Side-chain edits in an antibody Fv directed at a DUF1145 domain-containing protein

The site on this DUF1145 domain-containing protein poses a mixed chemical problem. Its helices place leucine and tryptophan side chains close to arginines and glutamines, while a short loop presents valine, glutamate and exposed backbone. A binder must accommodate all of these within one footprint. The structures and binding changes described here are computed from predicted interfaces, and none is measured.

Target sequence: MKALVGVGKCLVGLFWFGEVLNLFQVWPASVTTLYHFLSVVILGIHAFEAALASRLWGAQWVEPKYEKMQILVFGVFHLLALRDRQRQAVER

Starting Fv: VH: EVQLVQSGGGLVQPGRSLRLSCTASGFDTSKSVASWVRQAPGKGLEWVGFILRKADGYTTEYAASVKGRFTISRDDSKSIAYLQMNSLKTEDTAVYYCTRLYNFVFYWGQGTLVTVSS VL: DVVMTQSPLSLPVTPGEPASISCRSSQSLVEYLGIVLLDWYLQKPGQSPQLLIYLASNRFSGVPDRFSGSGSGTDFTLKISRVEAEDVGVYYCMQRTPDLKLTFGPGTKVDIK

This is the structural model for those sequences.
């Protein structure tokens, strides 16, 4: 689970790095347009996930602003990390 | 280790006021929701109210039975939560527990008996 | 308000035997990703409530593994695989829906017969 979360966060991070590069017109025009479109779609999905998770579980988080930002960037991969942290209390 | 230590209970007459305190240790109290729960003698548990954490603007909510009479407050620099009980009624007689929601878990204090009797 | 019910309300048990306590809520306590917003407490005679199970199935630190929680939706179960004399007391389920206006079941008194 931790390896899947780490790999997933890394891939999403690379995606966002590519979008930052897109702001400096590094990519061809057709790629630029598609990349921006995908970035908006993914950000929308992550924003929905962040809002929903914060509403449902946010009071339980030690650092709610940090957790919301992580979901906004990494989406479900951060939600899986949060669920794993809940499980760790059982192991103690 | 997380600990909640309560103080301030006692016997009071109807119409009077009493303030309960709950001192927390073992975690950053500014990161937790503080709640009060009471248990009348021989009865079950009843939620009284809460005060949210600093990140949530310290918003408060109260059960209908105490709204307008009870006020919950906190001082995170002292790691204390308070329950100010005004216009006490005999039906407010109970053991009052403070609780703190931190990192998915509610922690409980030892309870403080409040008796409201003529 | 979320109404919580428990059955049985009284449970005489023989030491060494299993026990099972049911809790029901008036609305679903299951959220997406399978998180269930329900806790179980034991209140031993003369003591404050102590946490046994949080979020339906997670044992709190120091809780023996004879205690287990399960359930989803509106129906939840606390099981004690082998009851011991120290397990006597009143068991409460508690909901913690996102509004944090906590409600409790009426309690199940477990006693040695």

HC and LC mark the binder's heavy and light chains, each numbered sequentially; residues without a chain label belong to the target.

Round 1. HC R53Q and HC N103W are applied to the starting design. HC R53 hydrogen-bonds to the backbone of G58, A59 and W61, and HC N103 lies against V62. The variant is predicted to perform far worse than the start. No reliable complex emerges, so lost backbone bonds and crowding by tryptophan both remain possible causes.

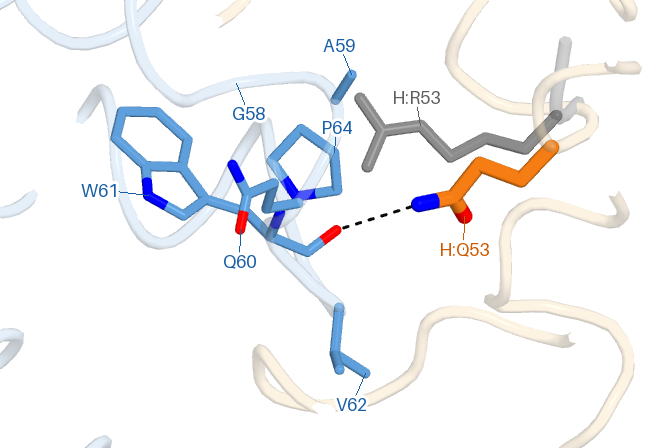
HC R53Q near target G58 to V62 and P64, with the old side chain gray, the new one orange and the target's residues blue. These views use one predicted model apiece and draw its polar contacts as dashes; the discussion ignores those that don't recur across predictions.

Round 2. HC F104N replaces a CDR-H3 residue that rests on Q60, W61 and Q86 and shares a backbone hydrogen bond with Q60. The variant is expected to bind far less strongly. Its placement is uncertain, but a small polar amide probably cannot fill the ring's space.

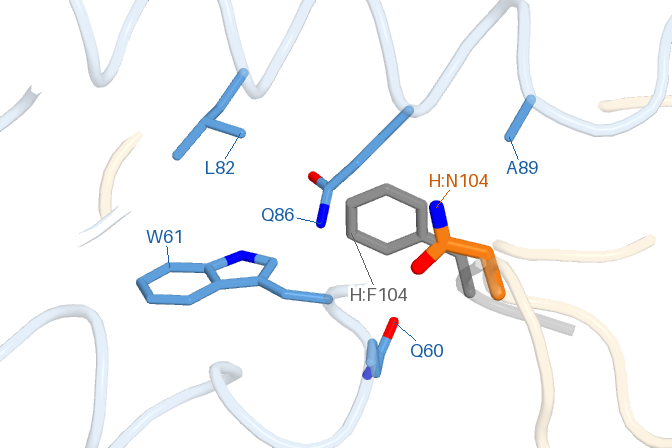
HC F104N with target Q60, W61 and Q86.

Round 3. HC K31I, HC A55S, LC Y54W and LC P98T come together. The old residues respectively form a salt bridge with E63, graze P64, hydrogen-bond to the Q86 backbone and contact L56. The model suggests that these edits lower affinity. LC W54 reaches R87 and V90, and LC T98 adds R55, but this packing apparently cannot repay the lost salt bridge and hydrogen bond.

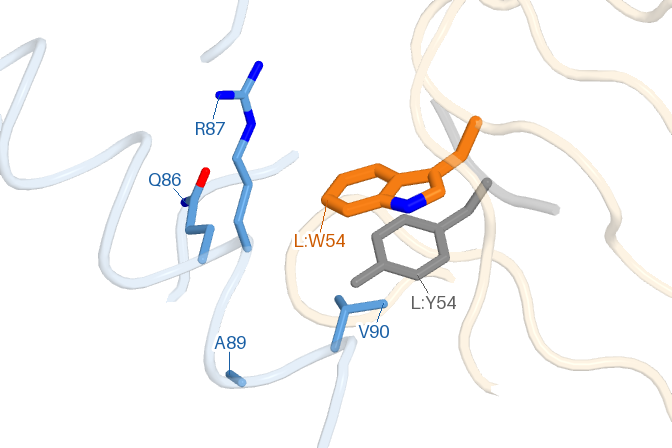
LC Y54W with target Q86, R87, A89 and V90.

Round 4. HC K31W and HC A55I replace the lysine paired with E63 and the alanine beside P64. In the model, the pair seems unfavorable to binding. HC W31 covers V62 to P64 and HC I55 meets P64 and K65. The likely costs are the salt bridge and the hold of HC R53 on P64 and the A59 backbone.

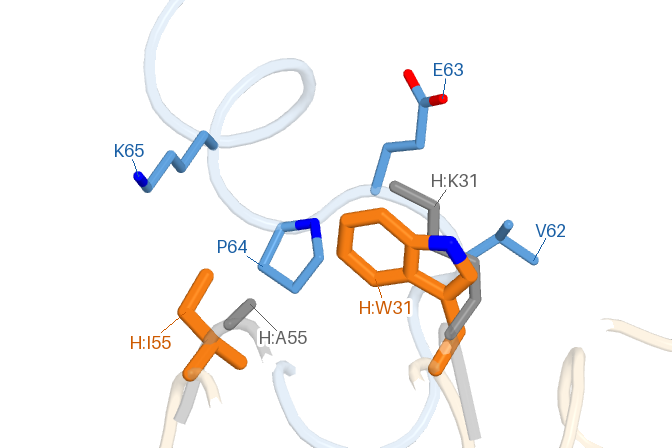
HC K31W and HC A55I with target V62 to K65.

Round 5. HC R53Y changes the backbone-binding arginine, and LC E31V changes a glutamate lying on W57. Following these edits, predicted binding is greatly reduced, and no dependable arrangement is found. Rounds 1 and 5 both remove HC R53, which implicates its hydrogen bonds, although neither isolates it.

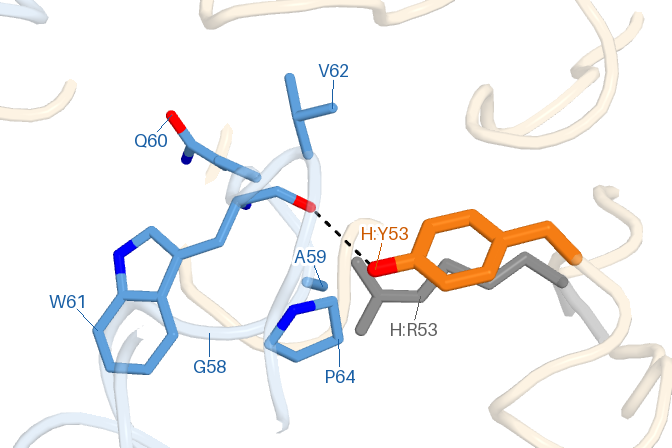
HC R53Y with target G58 to V62 and P64.

Round 6. LC Y32R alters a CDR-L1 ring seated on L52, W57 and L79. The variant is computed to perform worse than the best design so far, still the start. The arginine makes no lasting contact and LC L33 leaves W57, suggesting that a flexible, charged side chain suits this nonpolar patch poorly.

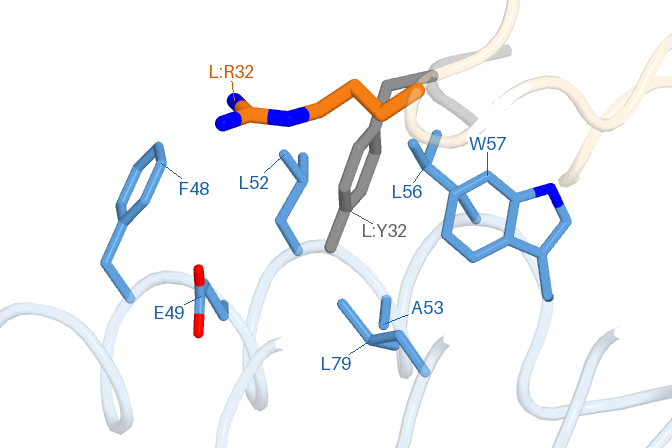
LC Y32R with target L52, W57 and L79.

Round 7. LC V30P changes a CDR-L1 valine that has no persistent target contact. The variant is expected to bind more strongly and is carried forward. Proline only brushes L56, but LC Y32 gains A53, LC I35 gains R83 and LC R96 settles against Q60, while contacts with A59 and Q86 lapse elsewhere. Proline's restricted backbone may hold the loop in a useful shape.

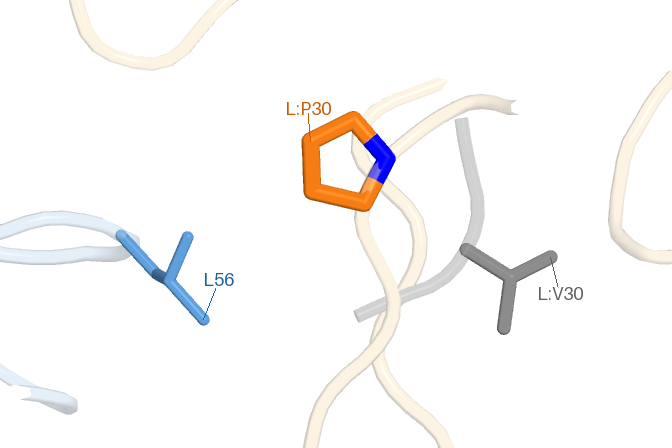
LC V30P with target L56.

Round 8. LC Y32E and LC I35V alter the ring now spanning L52, A53, L56, W57 and L79, and an isoleucine touching W57 and R83. The model suggests lower affinity than before. Glutamate retains only L56 and W57, and valine only W57, so reduced nonpolar coverage is a plausible cause.

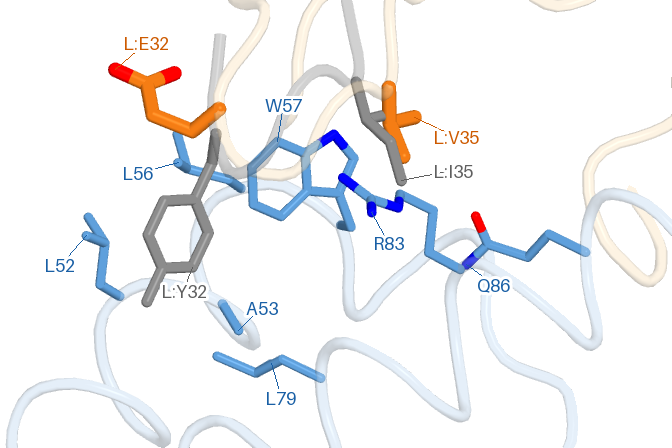
LC Y32E and LC I35V with target L52, L56, W57, L79 and R83.

Round 9. LC Y32F removes the hydroxyl from the same ring. The edit seems inconsequential for modelled binding and is not kept. Phenylalanine preserves the tyrosine's contacts, implying that the ring matters here and the hydroxyl adds little.

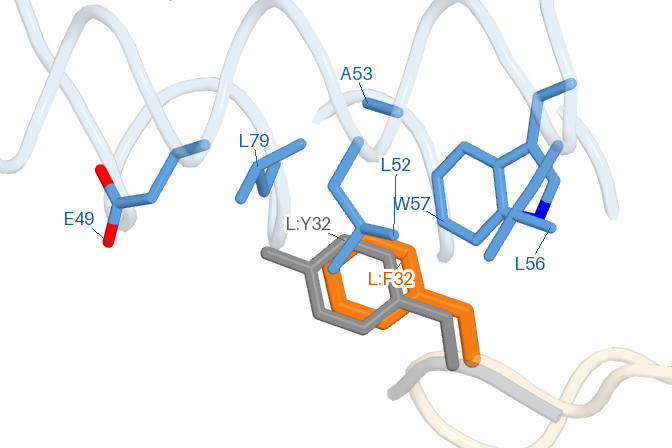
LC Y32F with target L52, A53, L56, W57 and L79.

Round 10. HC V105Q and HC Y107W change a CDR-H3 valine touching V90 and a tyrosine without stable contact. Predicted binding is enhanced, and both edits are kept. HC Q105 still meets V90 and HC W107 stays off the target. LC Y54 gains packing and a backbone hydrogen bond at R87, and LC L33 reaches R83, though HC F104 loses its bond to Q60. The benefit may therefore be indirect.

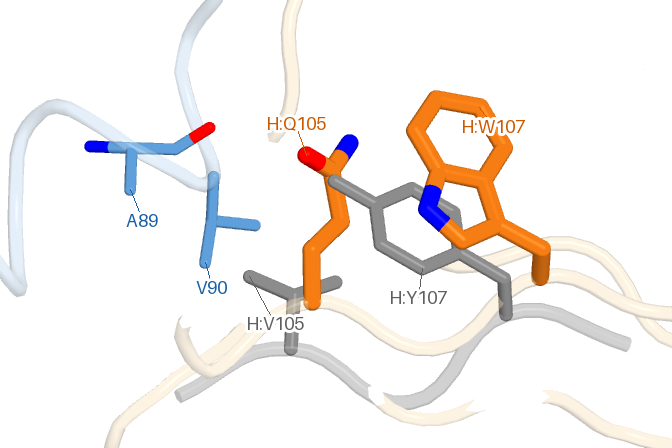
HC V105Q and HC Y107W with target A89 and V90.

Round 11. LC Y32F joins LC L33R, LC S61M and LC L100P. Beside the ring's nonpolar patch, LC L33 contacts W57, L79 and R83; LC S61 skims E91 and R92, and LC L100 touches A59 and Q60. The variant is predicted to perform on par with the best design so far and is set aside. LC F32 keeps only W57 and L79, and LC R33 trades its packing for a backbone hydrogen bond with R83. Closer contact of LC M61 with E91 and R92 may compensate.

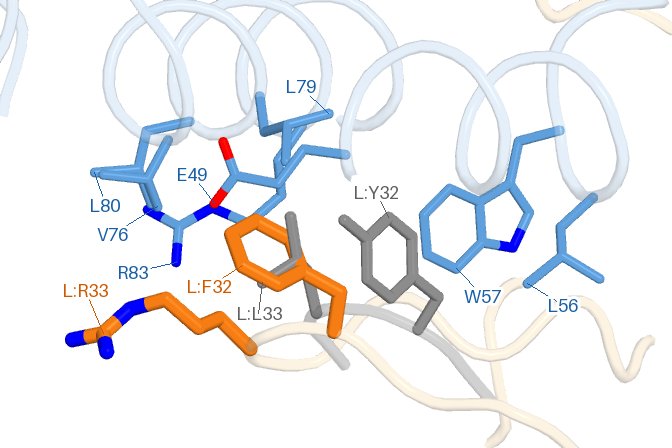
LC Y32F and LC L33R with target W57, L79 and R83.

Round 12. LC Y32F and LC L100P return, now with LC N58D and LC F60W in CDR-L2, where the asparagine lacks a regular partner and the phenylalanine touches V90. The variant is expected to bind more strongly, and all four edits are carried forward. LC D58 forms a salt bridge with R87, LC W60 covers A89 and V90, LC F32 retains the whole patch and LC P100 keeps A59. Charge pairing and the wider ring plausibly explain the gain, but neither is tested alone.

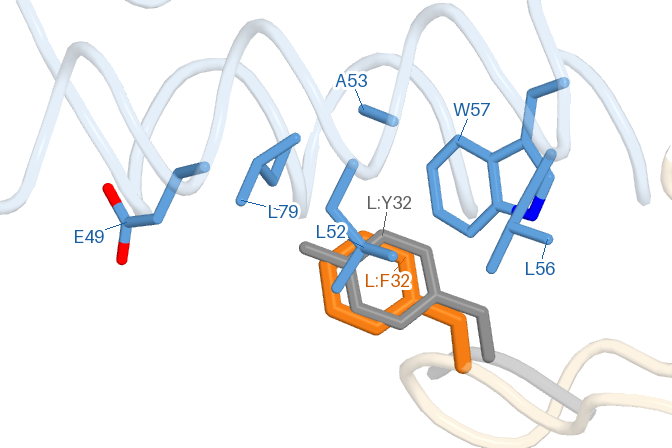
LC Y32F with target L52, A53, L56, W57 and L79.

Round 13. HC A55I and LC R59G replace an alanine now resting on P64 and an arginine that scarcely reaches V90. The model leaves affinity about where it was, and neither is adopted. HC I55 contacts P64 and K65 while HC R53 loses P64, perhaps an even exchange.

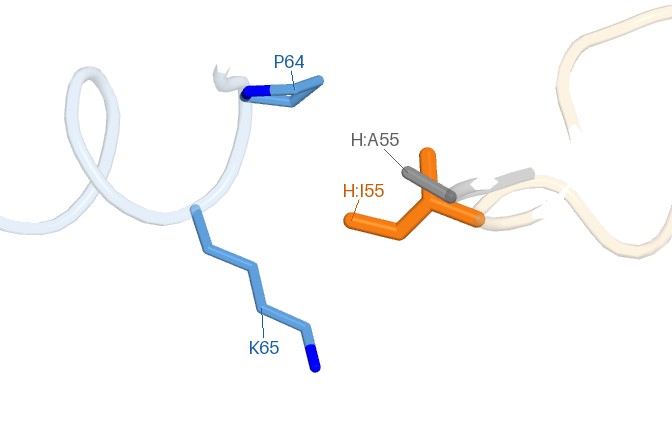
HC A55I with target P64 and K65.

Round 14. HC L52K and the reversion HC W107Y affect residues without sustained target contact. They seem inconsequential for computed binding and are not retained. Neither new side chain engages the target, and contacts elsewhere shift both ways. This hints that HC V105Q mattered more in round 10, although the accompanying edit prevents a clean test.

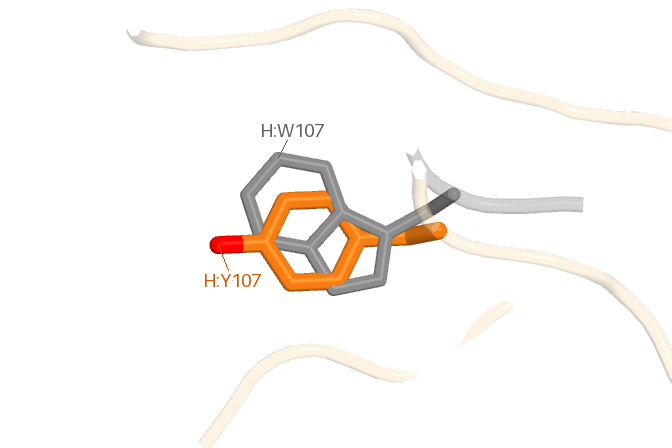
HC W107Y, with no target residue close enough to be drawn.

Round 15. HC A55I is tried alone at the alanine contacting P64. Predicted binding is essentially unaltered, and alanine stays. Isoleucine again adds K65 as HC R53 gives up P64. This neutrality points toward HC K31W as the liability in round 4, though the surrounding design differs.

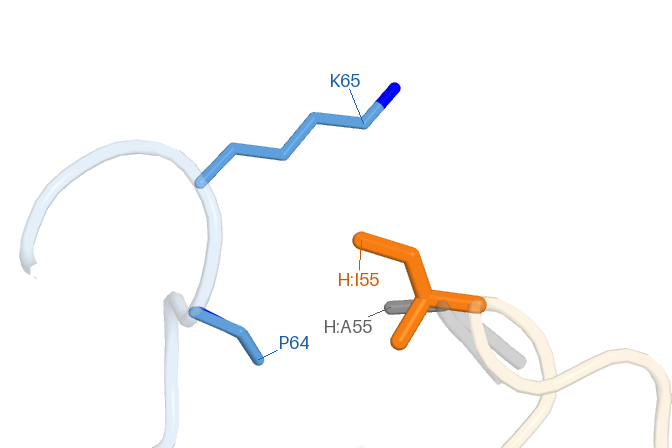
HC A55I with target P64 and K65.

The overall best is the round 12 design, which has a confidently modelled interface and is predicted to bind far better than the start. It carries HC V105Q and Y107W, and LC V30P, Y32F, N58D, F60W and L100P.

Final Fv: VH: EVQLVQSGGGLVQPGRSLRLSCTASGFDTSKSVASWVRQAPGKGLEWVGFILRKADGYTTEYAASVKGRFTISRDDSKSIAYLQMNSLKTEDTAVYYCTRLYNFQFWWGQGTLVTVSS VL: DVVMTQSPLSLPVTPGEPASISCRSSQSLPEFLGIVLLDWYLQKPGQSPQLLIYLASDRWSGVPDRFSGSGSGTDFTLKISRVEAEDVGVYYCMQRTPDPKLTFGPGTKVDIK

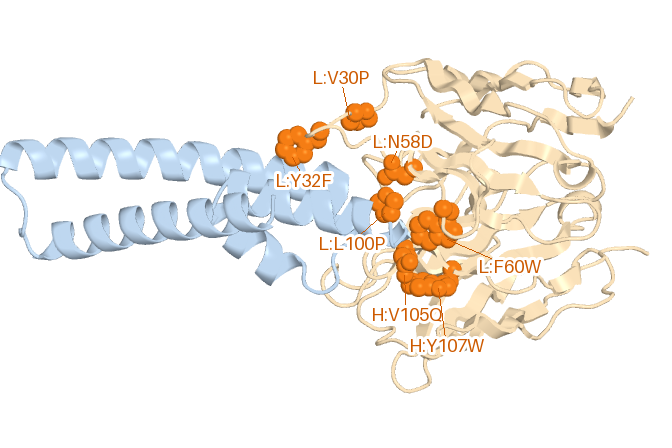
The final complex, with the target pale blue, the binder pale orange and side chains that differ from the start as orange spheres.

The predictions favor an aromatic ring at HC 104 against Q60, W61 and Q86, and tyrosine or phenylalanine at LC 32 on the patch around W57, supported by proline at LC 30 and aliphatic neighbors at LC 33 and 35. On the less direct evidence of combined edits, they favor arginine at HC 53 for backbone hydrogen bonds, lysine at HC 31 opposite E63, aspartate at LC 58 opposite R87, and LC Y54, LC W60 and HC Q105 along the helix from Q86 to V90. They disfavor charge at LC 32, a small polar residue at HC 104, and trading salt bridges or backbone hydrogen bonds for added bulk.